Client: My target is a bacterial DUF6922 domain-containing protein, possibly just one domain of it: MEFNKNLFWDVQVETLDLEKHARFIIERVVSRGNRQDWQLLKRVYGKERIRDEAVRIRSLDKKTVSFLSVYLGLEKAEFRCCS

My starting nanobody is: EVQLVESGGGLVQAGGSLRLSCAASGFTFSINVMTWYRQAPGKEREWVAAILSGGSTNYADSVKGRFTISRDNSKNTVYLQMNSLKPEDTAVYYCNVIMIDSSGRLVEYWGQGTQVTVSS

Predicted complex (target, then binder):
């Protein structure tokens, strides 16, 4: 049974814009989302856009960086959070 | 309740054109991505084109230059203009929305699909 989690509890959801706030949305989903959120995120942005935004995220935990590194085919040093 | 209703499918000769429509209801059209998918018999559902609420578009390589996705926010409707159709474009075409709902979750809805058949 999956629980409905609010990924954006700290903002007014109606102010979010999928294009303008892509990096913020991507960060929240990869850090806090479940597998379904991740599958939907990939369909919203695509691999290329996720790569472009993810490398510019300032702070990601080790597990998230490892996951993204494998998914994107990038070295950990290519991420801003880790260089 | 979110509903997506596709229309505009049919039988067309190769080289012809069709315009699909997806009428949406039950959500604010402003915070979402609308996507067309297609599924040919015996194949997995394939991503075709997407349009974000801000107007940015993206296309699968197989349809670039032939298909155009557009939206009319005043009518809550997304369109897929399909030109230079090929027999391999034959499929059921599905409208899809991914949105952030009022509880801050990513959610997804599908339409029933509309059949497109391209004869050679």
């Amino acid at each position: 049974m999956e629980f409905n989690k609010n990924l954006f509890w700290d903002v007014q959801v109606e102010t979010l814009d999928l294009e303008k706030h892509a990096r913020f949305i991507i960060e929240r989903v990869v850090s806090r989302g479940n597998r379904q959120d991740w599958q939907l995120l990939k369909r919203v942005y695509g691999k290329e856009r996720i790569r472009d935004e993810a490398v510019r995220i300032r702070s990601l935990d080790k597990k998230t960086v490892s996951f993204l590194s494998v998914y994107l085919g990038l070295e950990k040093a290519e991420f801003r959070c880790c260089s | 309740e979110v509903q997506l209703v596709e229309s505009g499918g049919g039988l067309v000769q190769a080289g012809g054109s069709l315009r699909l429509s997806c009428a949406a209801s039950g959500f604010t059209f402003s915070i979402n991505v609308m996507t067309w998918y297609r599924q040919a018999p015996g194949k997995e559902r394939e991503w075709v084109a997407a349009i974000l609420s801000g107007g940015s578009t993206n296309y699968a390589d197989s349809v670039k230059g032939r298909f155009t996705i557009s939206r009319d926010n005043s009518k809550n409707t997304v369109y897929l203009q399909m030109n230079s159709l090929k027999p391999e474009d034959t499929a059921v075409y599905y409208c899809n929305v991914i949105m952030i709902d009022s509880s801050g979750r990513l959610v997804e809805y599908w339409g029933q699909g509309t059949q497109v058949t391209v004869s050679s």

Where do they meet?

Consultant: Everything I describe, structures and outcomes alike, comes from prediction and may not reflect real binding. Numbering runs sequentially along each chain, without an antibody scheme.

The site combines target loops, carrying K5 to F8, L18 and E19, with helical residues such as V13, E14, D37, L40, R43 and V44. The binder's CDR3 covers much of it, while CDR1 lies against target E14 and V44, and CDR2 against L18 and E19. Framework Y37 hydrogen-bonds to target R43. Each mutant is built on the best design so far, the reference.

Client: What is your verdict on R105Q: a help, a hindrance, or neither?

Consultant: Neither, by the prediction. In CDR3, R105 forms a salt bridge with target D37, rests against K5 and hydrogen-bonds to its backbone. Glutamine gives these up and only grazes target N4, which suggests they are dispensable. The reference stays.

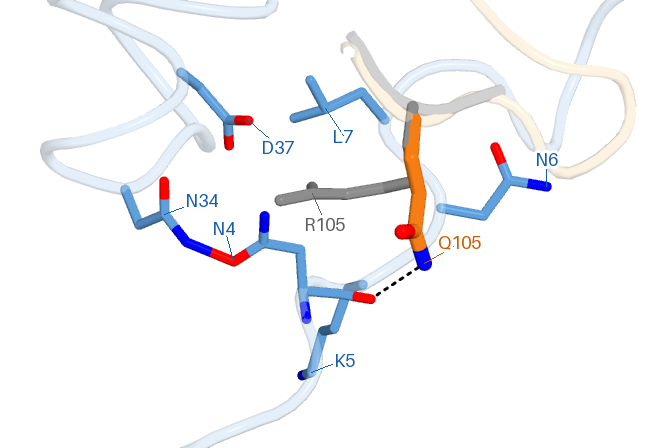
R105Q near target N4, K5 and D37, with the old side chain gray, the new one orange and target residues blue. Here and below, any dashes link polar atoms that lie close in one sampled model; some don't hold up in repeat predictions, and the text doesn't count them.

Client: How should I98R rank against the reference?

Consultant: Far below it in predicted binding. This CDR3 isoleucine lies against target L40 and V44, and with arginine the complex has no reliable pose. A long, positive side chain probably suits neither that hydrophobic patch nor the neighbouring target R43.

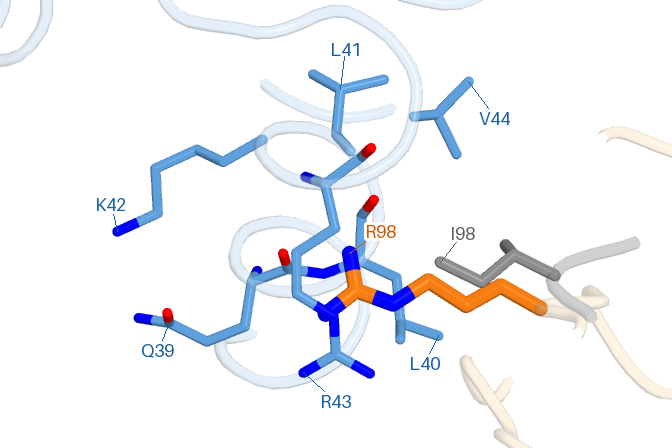
I98R laid onto the reference pose, with target L40, R43 and V44.

Client: Characterise the binding outcome of G104H.

Consultant: Essentially unchanged in the prediction, so we keep glycine. G104, in CDR3, makes a backbone-to-backbone hydrogen bond with target L7. Histidine retains it, adds hydrogen bonding to the F8 backbone, and nestles against N6, F8, W9 and V13. Other contacts shift too: binder S53 gains a bond to target D17, while binder V33 leaves V44 and S103 loses its bond to N6. Gains and losses may cancel.

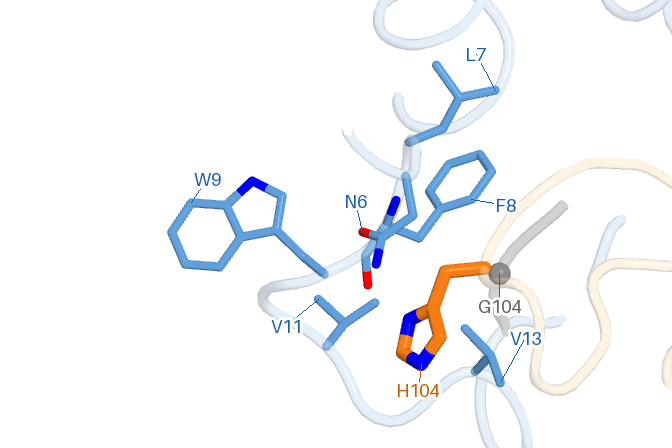
G104H with target N6, L7, F8, W9 and V13.

Client: D101F: keep or toss?

Consultant: Toss; predicted binding worsens greatly. D101, in CDR3, only brushes target V13, yet the phenylalanine mutant cannot be placed with confidence. So faint a contact doesn't explain the loss, though the ring might crowd or reshape the loop.

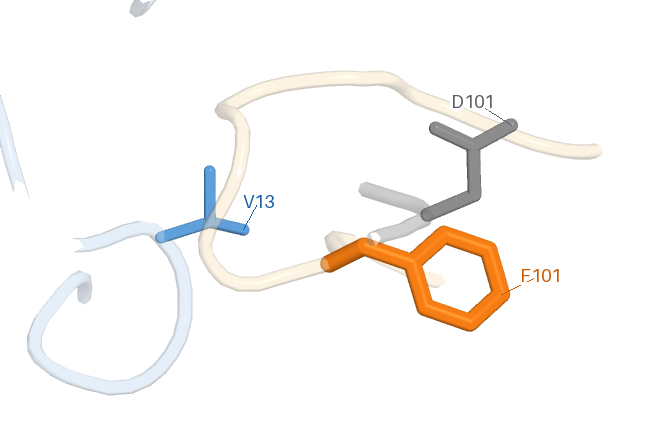
D101F laid onto the reference pose, with target V13.

Client: Do V33L and I98D together help, hinder, or neither?

Consultant: They are predicted to hinder badly. V33 in CDR1 contacts target V44, and I98 contacts both L40 and V44; the mutant has no dependable pose. Putting a charge on that hydrophobic patch is a plausible cause, as with I98R, but the larger leucine could also contribute.

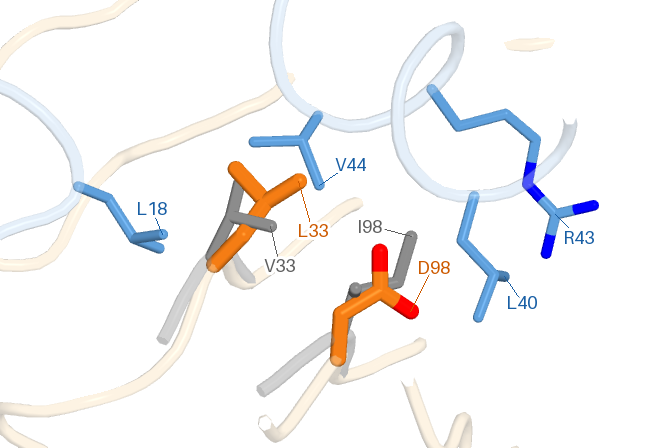
V33L and I98D laid onto the reference pose, with target L18, L40, R43 and V44.

Client: Where does R105D rank?

Consultant: Below the reference in predicted binding, with an uncertain pose. Losing arginine's contacts with target K5 and D37 is unlikely to be the whole reason, since glutamine is tolerated. Aspartate may instead be repelled by D37.

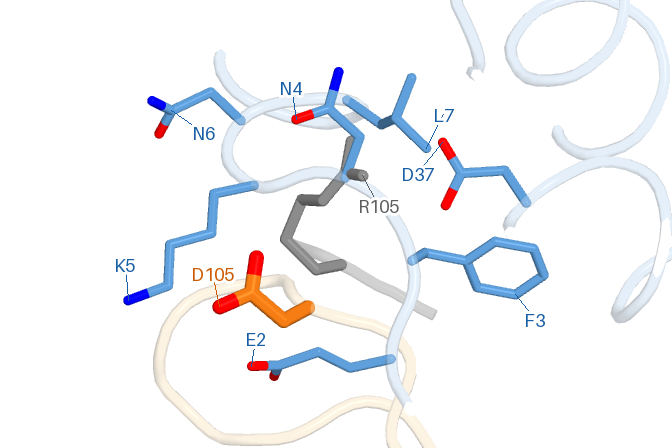
R105D with target N4, K5 and D37.

Client: How would you characterise G54L with S103N?

Consultant: Improved binding is predicted, and this becomes the reference. In CDR2, G54 hardly reaches target E19, whereas leucine lies along E19 and K20 and hydrogen-bonds to E19 through its backbone. Those charged residues have hydrocarbon stems that a leucine can cover. In CDR3, N103 loses serine's backbone bond to target N6 and only skims K5 and N6.

Binder I31 and S53 also engage target D17, and I31 forms a backbone bond with L18. The contacts point towards leucine, but neither edit is isolated.

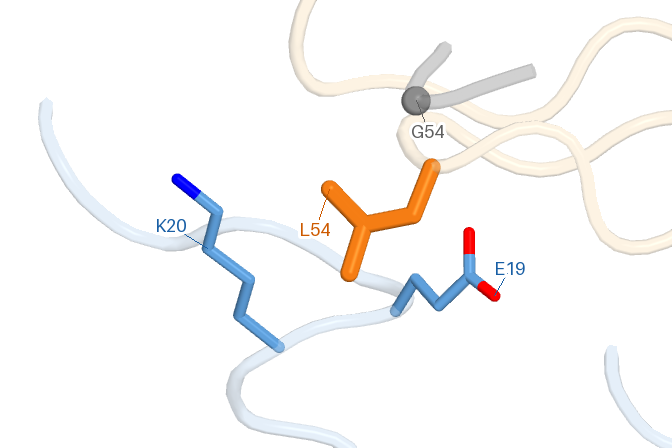
G54L with target E19 and K20.

Client: Keep or toss L52F with E108P?

Consultant: Toss; expected binding falls sharply, and no trustworthy pose emerges. L52 in CDR2 sits against target E19 and Y45, while E108 in CDR3 contacts L40 and forms a salt bridge with R43. Phenylalanine may be too bulky, or proline may distort CDR3; I can't separate them.

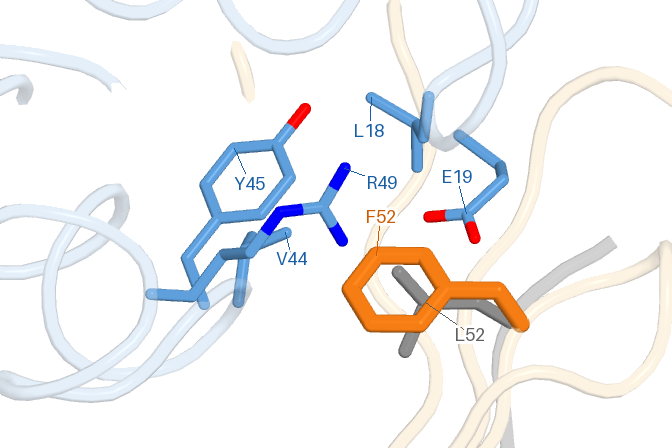
L52F with target L18, E19, V44 and Y45.

Client: And your verdict on V33T?

Consultant: A predicted help, so T33 joins the reference. Valine touches target L18 and V44, while the similarly sized but more polar threonine holds no consistent contact. Binder R105 also comes away from target K5. The contacts don't explain this gain.

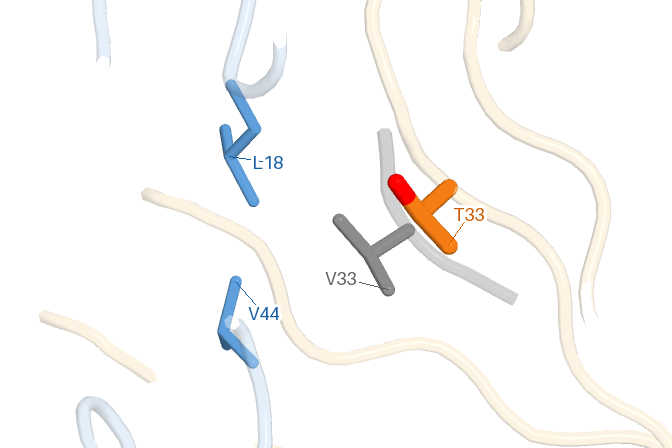
V33T with target L18 and V44.

Client: How does N96R with R105Y rank?

Consultant: Far below the reference in predicted binding. In CDR3, N96 lies at the fringe of target R43, and R105 now rests on N4. The mutant has no reliable placement. Arginine at 96 could repel R43, but the tyrosine may share the blame.

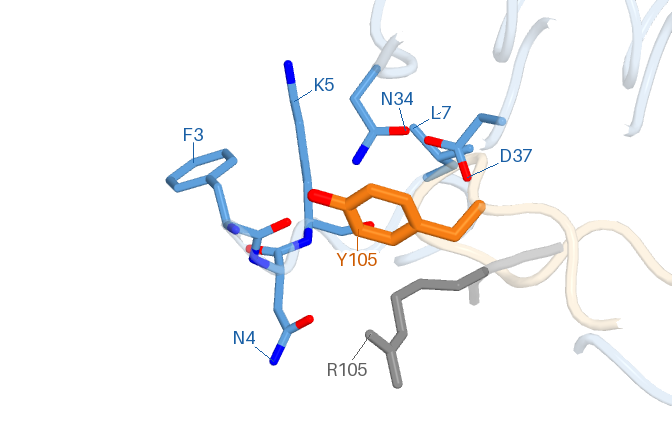
R105Y laid onto the reference pose, with target N4, K5 and D37.

Client: Characterise I100V for me.

Consultant: Impaired binding, as modelled. In CDR3, I100 reaches into a hydrophobic cluster of target F8, V13, L16, L18 and I25. Valine, a carbon shorter, keeps F8, V13 and L16 but loses L18 and I25. It probably underfills the space, and a new contact between binder I31 and target T15 doesn't make up for it.

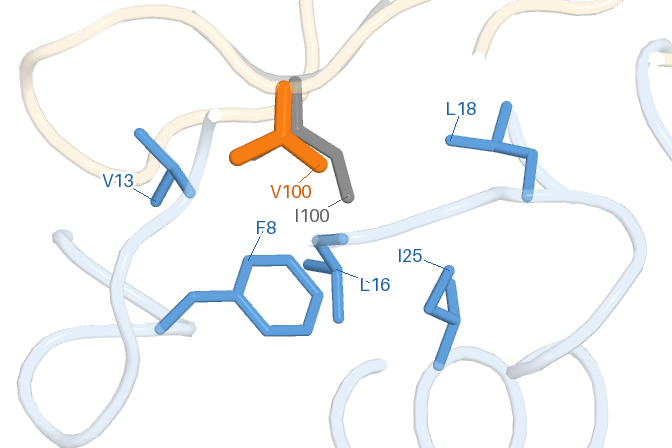
I100V with target F8, V13, L16, L18 and I25.

Client: G104N with V107P: keep or toss?

Consultant: Either, as predicted binding is about the same; the reference stands. Asparagine trades glycine's backbone bond with target L7 for contact with K5, and proline loses V107's slight touch on L40. The pose shifts: binder W47 meets target R43 and L52 meets V44 and Y45, while I31 leaves D17 and L18 and I98 leaves R43. The two arrangements seem comparably favorable.

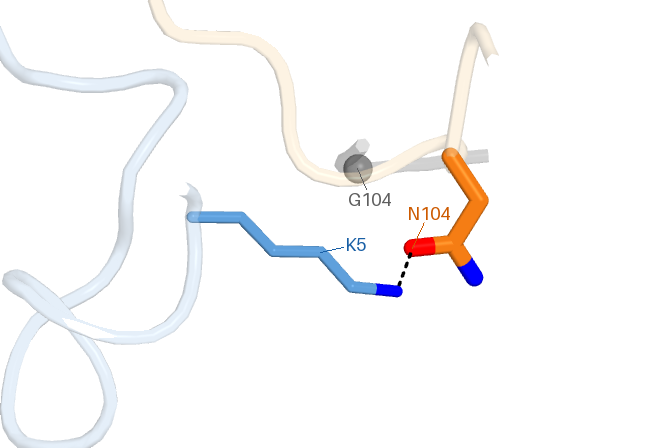
G104N beside target K5, with the old binder laid onto the new pose.

Client: Is E108Q a help, a hindrance, or neither?

Consultant: A help in the prediction, making it the new reference. Glutamine keeps glutamate's contact with target L40 but drops the salt bridge to R43. Binder T33 and L52 gain contact with target V44, and framework W47 with R43. Meanwhile, binder I98 leaves R43 and V44, and I31 loses its backbone bond to L18. A neutral side chain may sit more comfortably by L40, or the repacking may outweigh the salt bridge.

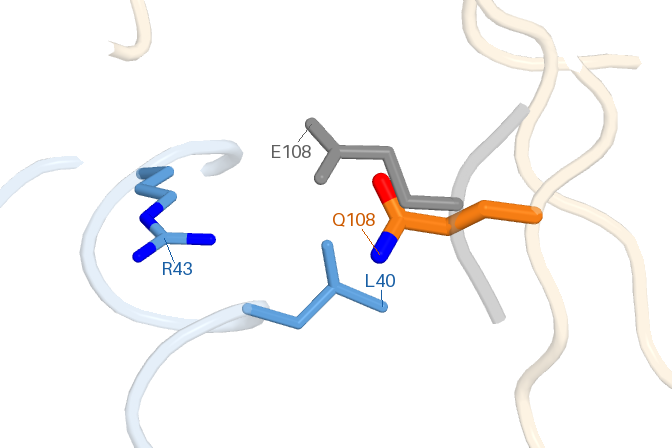
E108Q with target L40 and R43.

Client: Where would you rank G104Y with L106P?

Consultant: Far below the reference for expected binding. Tyrosine loses the backbone bond to target L7 and lies against L16 and F24. Proline keeps L106's contact with target D37 and adds L40, but binder I100 loses target F8. The pair may disturb how CDR3 meets the hydrophobic cluster. Neither size at 104 nor the lost bond is a sufficient explanation, given the histidine and asparagine mutants.

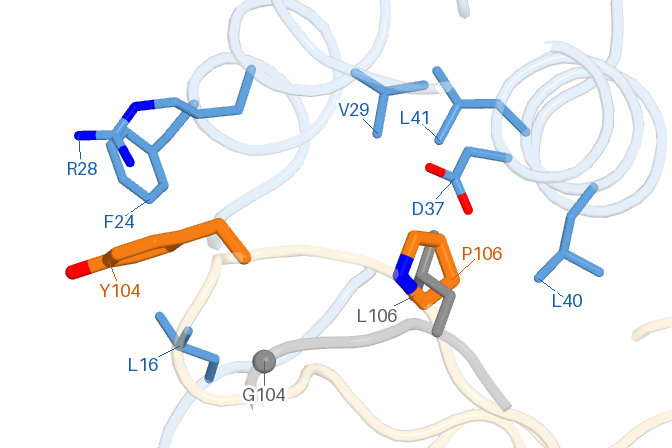
G104Y and L106P with target L16, F24, D37 and L40.

Client: What is the binding outcome of L54E?

Consultant: Greatly impaired, in the prediction. Glutamate retains leucine's backbone bond to target E19 and its contact with E19 and K20, but brings a negative charge close to E19. Repulsion is the likely cause, despite the positive K20 nearby.

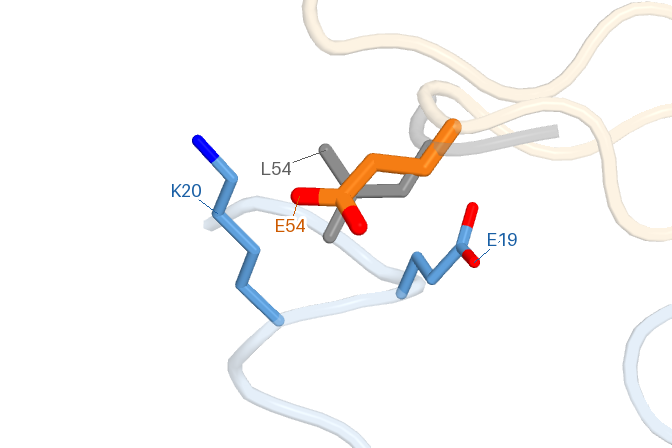
L54E with target E19 and K20.

Client: N58Y with G104V: keep or toss?

Consultant: Toss; predicted binding is much worse, with no credible pose. N58 in CDR2 hydrogen-bonds to the backbone of target K42 and R43, and G104 to that of L7. Tyrosine may not fit asparagine's place, and branched valine may strain the loop. Either could be responsible.

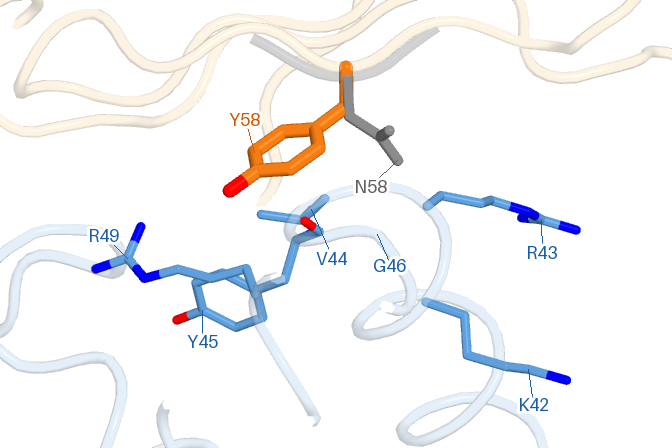
N58Y laid onto the reference pose, with target K42, R43 and V44.

Client: Which design is best overall?

Consultant: The one carrying V33T, G54L, S103N and E108Q. Its predicted binding is far better than that of the start, with moderate confidence in the interface.

Its sequence is: EVQLVESGGGLVQAGGSLRLSCAASGFTFSINTMTWYRQAPGKEREWVAAILSLGSTNYADSVKGRFTISRDNSKNTVYLQMNSLKPEDTAVYYCNVIMIDSNGRLVQYWGQGTQVTVSS

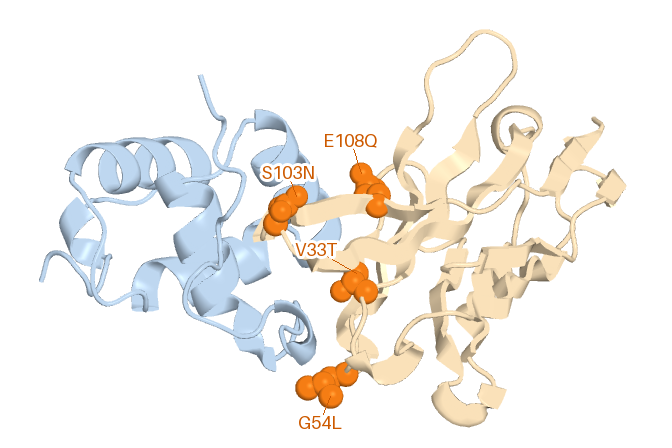
The final complex, with the target pale blue, the binder pale orange and side chains that differ from the start as orange spheres.

Client: So what does this target want from a binder?

Consultant: The predictions favor hydrophobic anchors in CDR3: isoleucine over valine at 100, against target F8, V13, L16 and L18, and isoleucine at 98, against L40. In CDR2, they favor leucine at 54 over target E19 and K20, with binder residues 53 to 56 hydrogen-bonding to E19. The best design also keeps L52 against target V44 and Y45, N58 bonded to the K42 and R43 backbone, and framework Y37 and W47 on R43, though none of these is edited alone.

Neutral polar side chains are favored at binder 33 and 108, threonine and glutamine respectively, and the starting salt bridges appear dispensable. Binder 104 bonds to target L7 as glycine and also accepts histidine.

The predictions argue against charge at binder 98, phenylalanine at 101, and acidic side chains at 54 and 105, near target E19 and D37.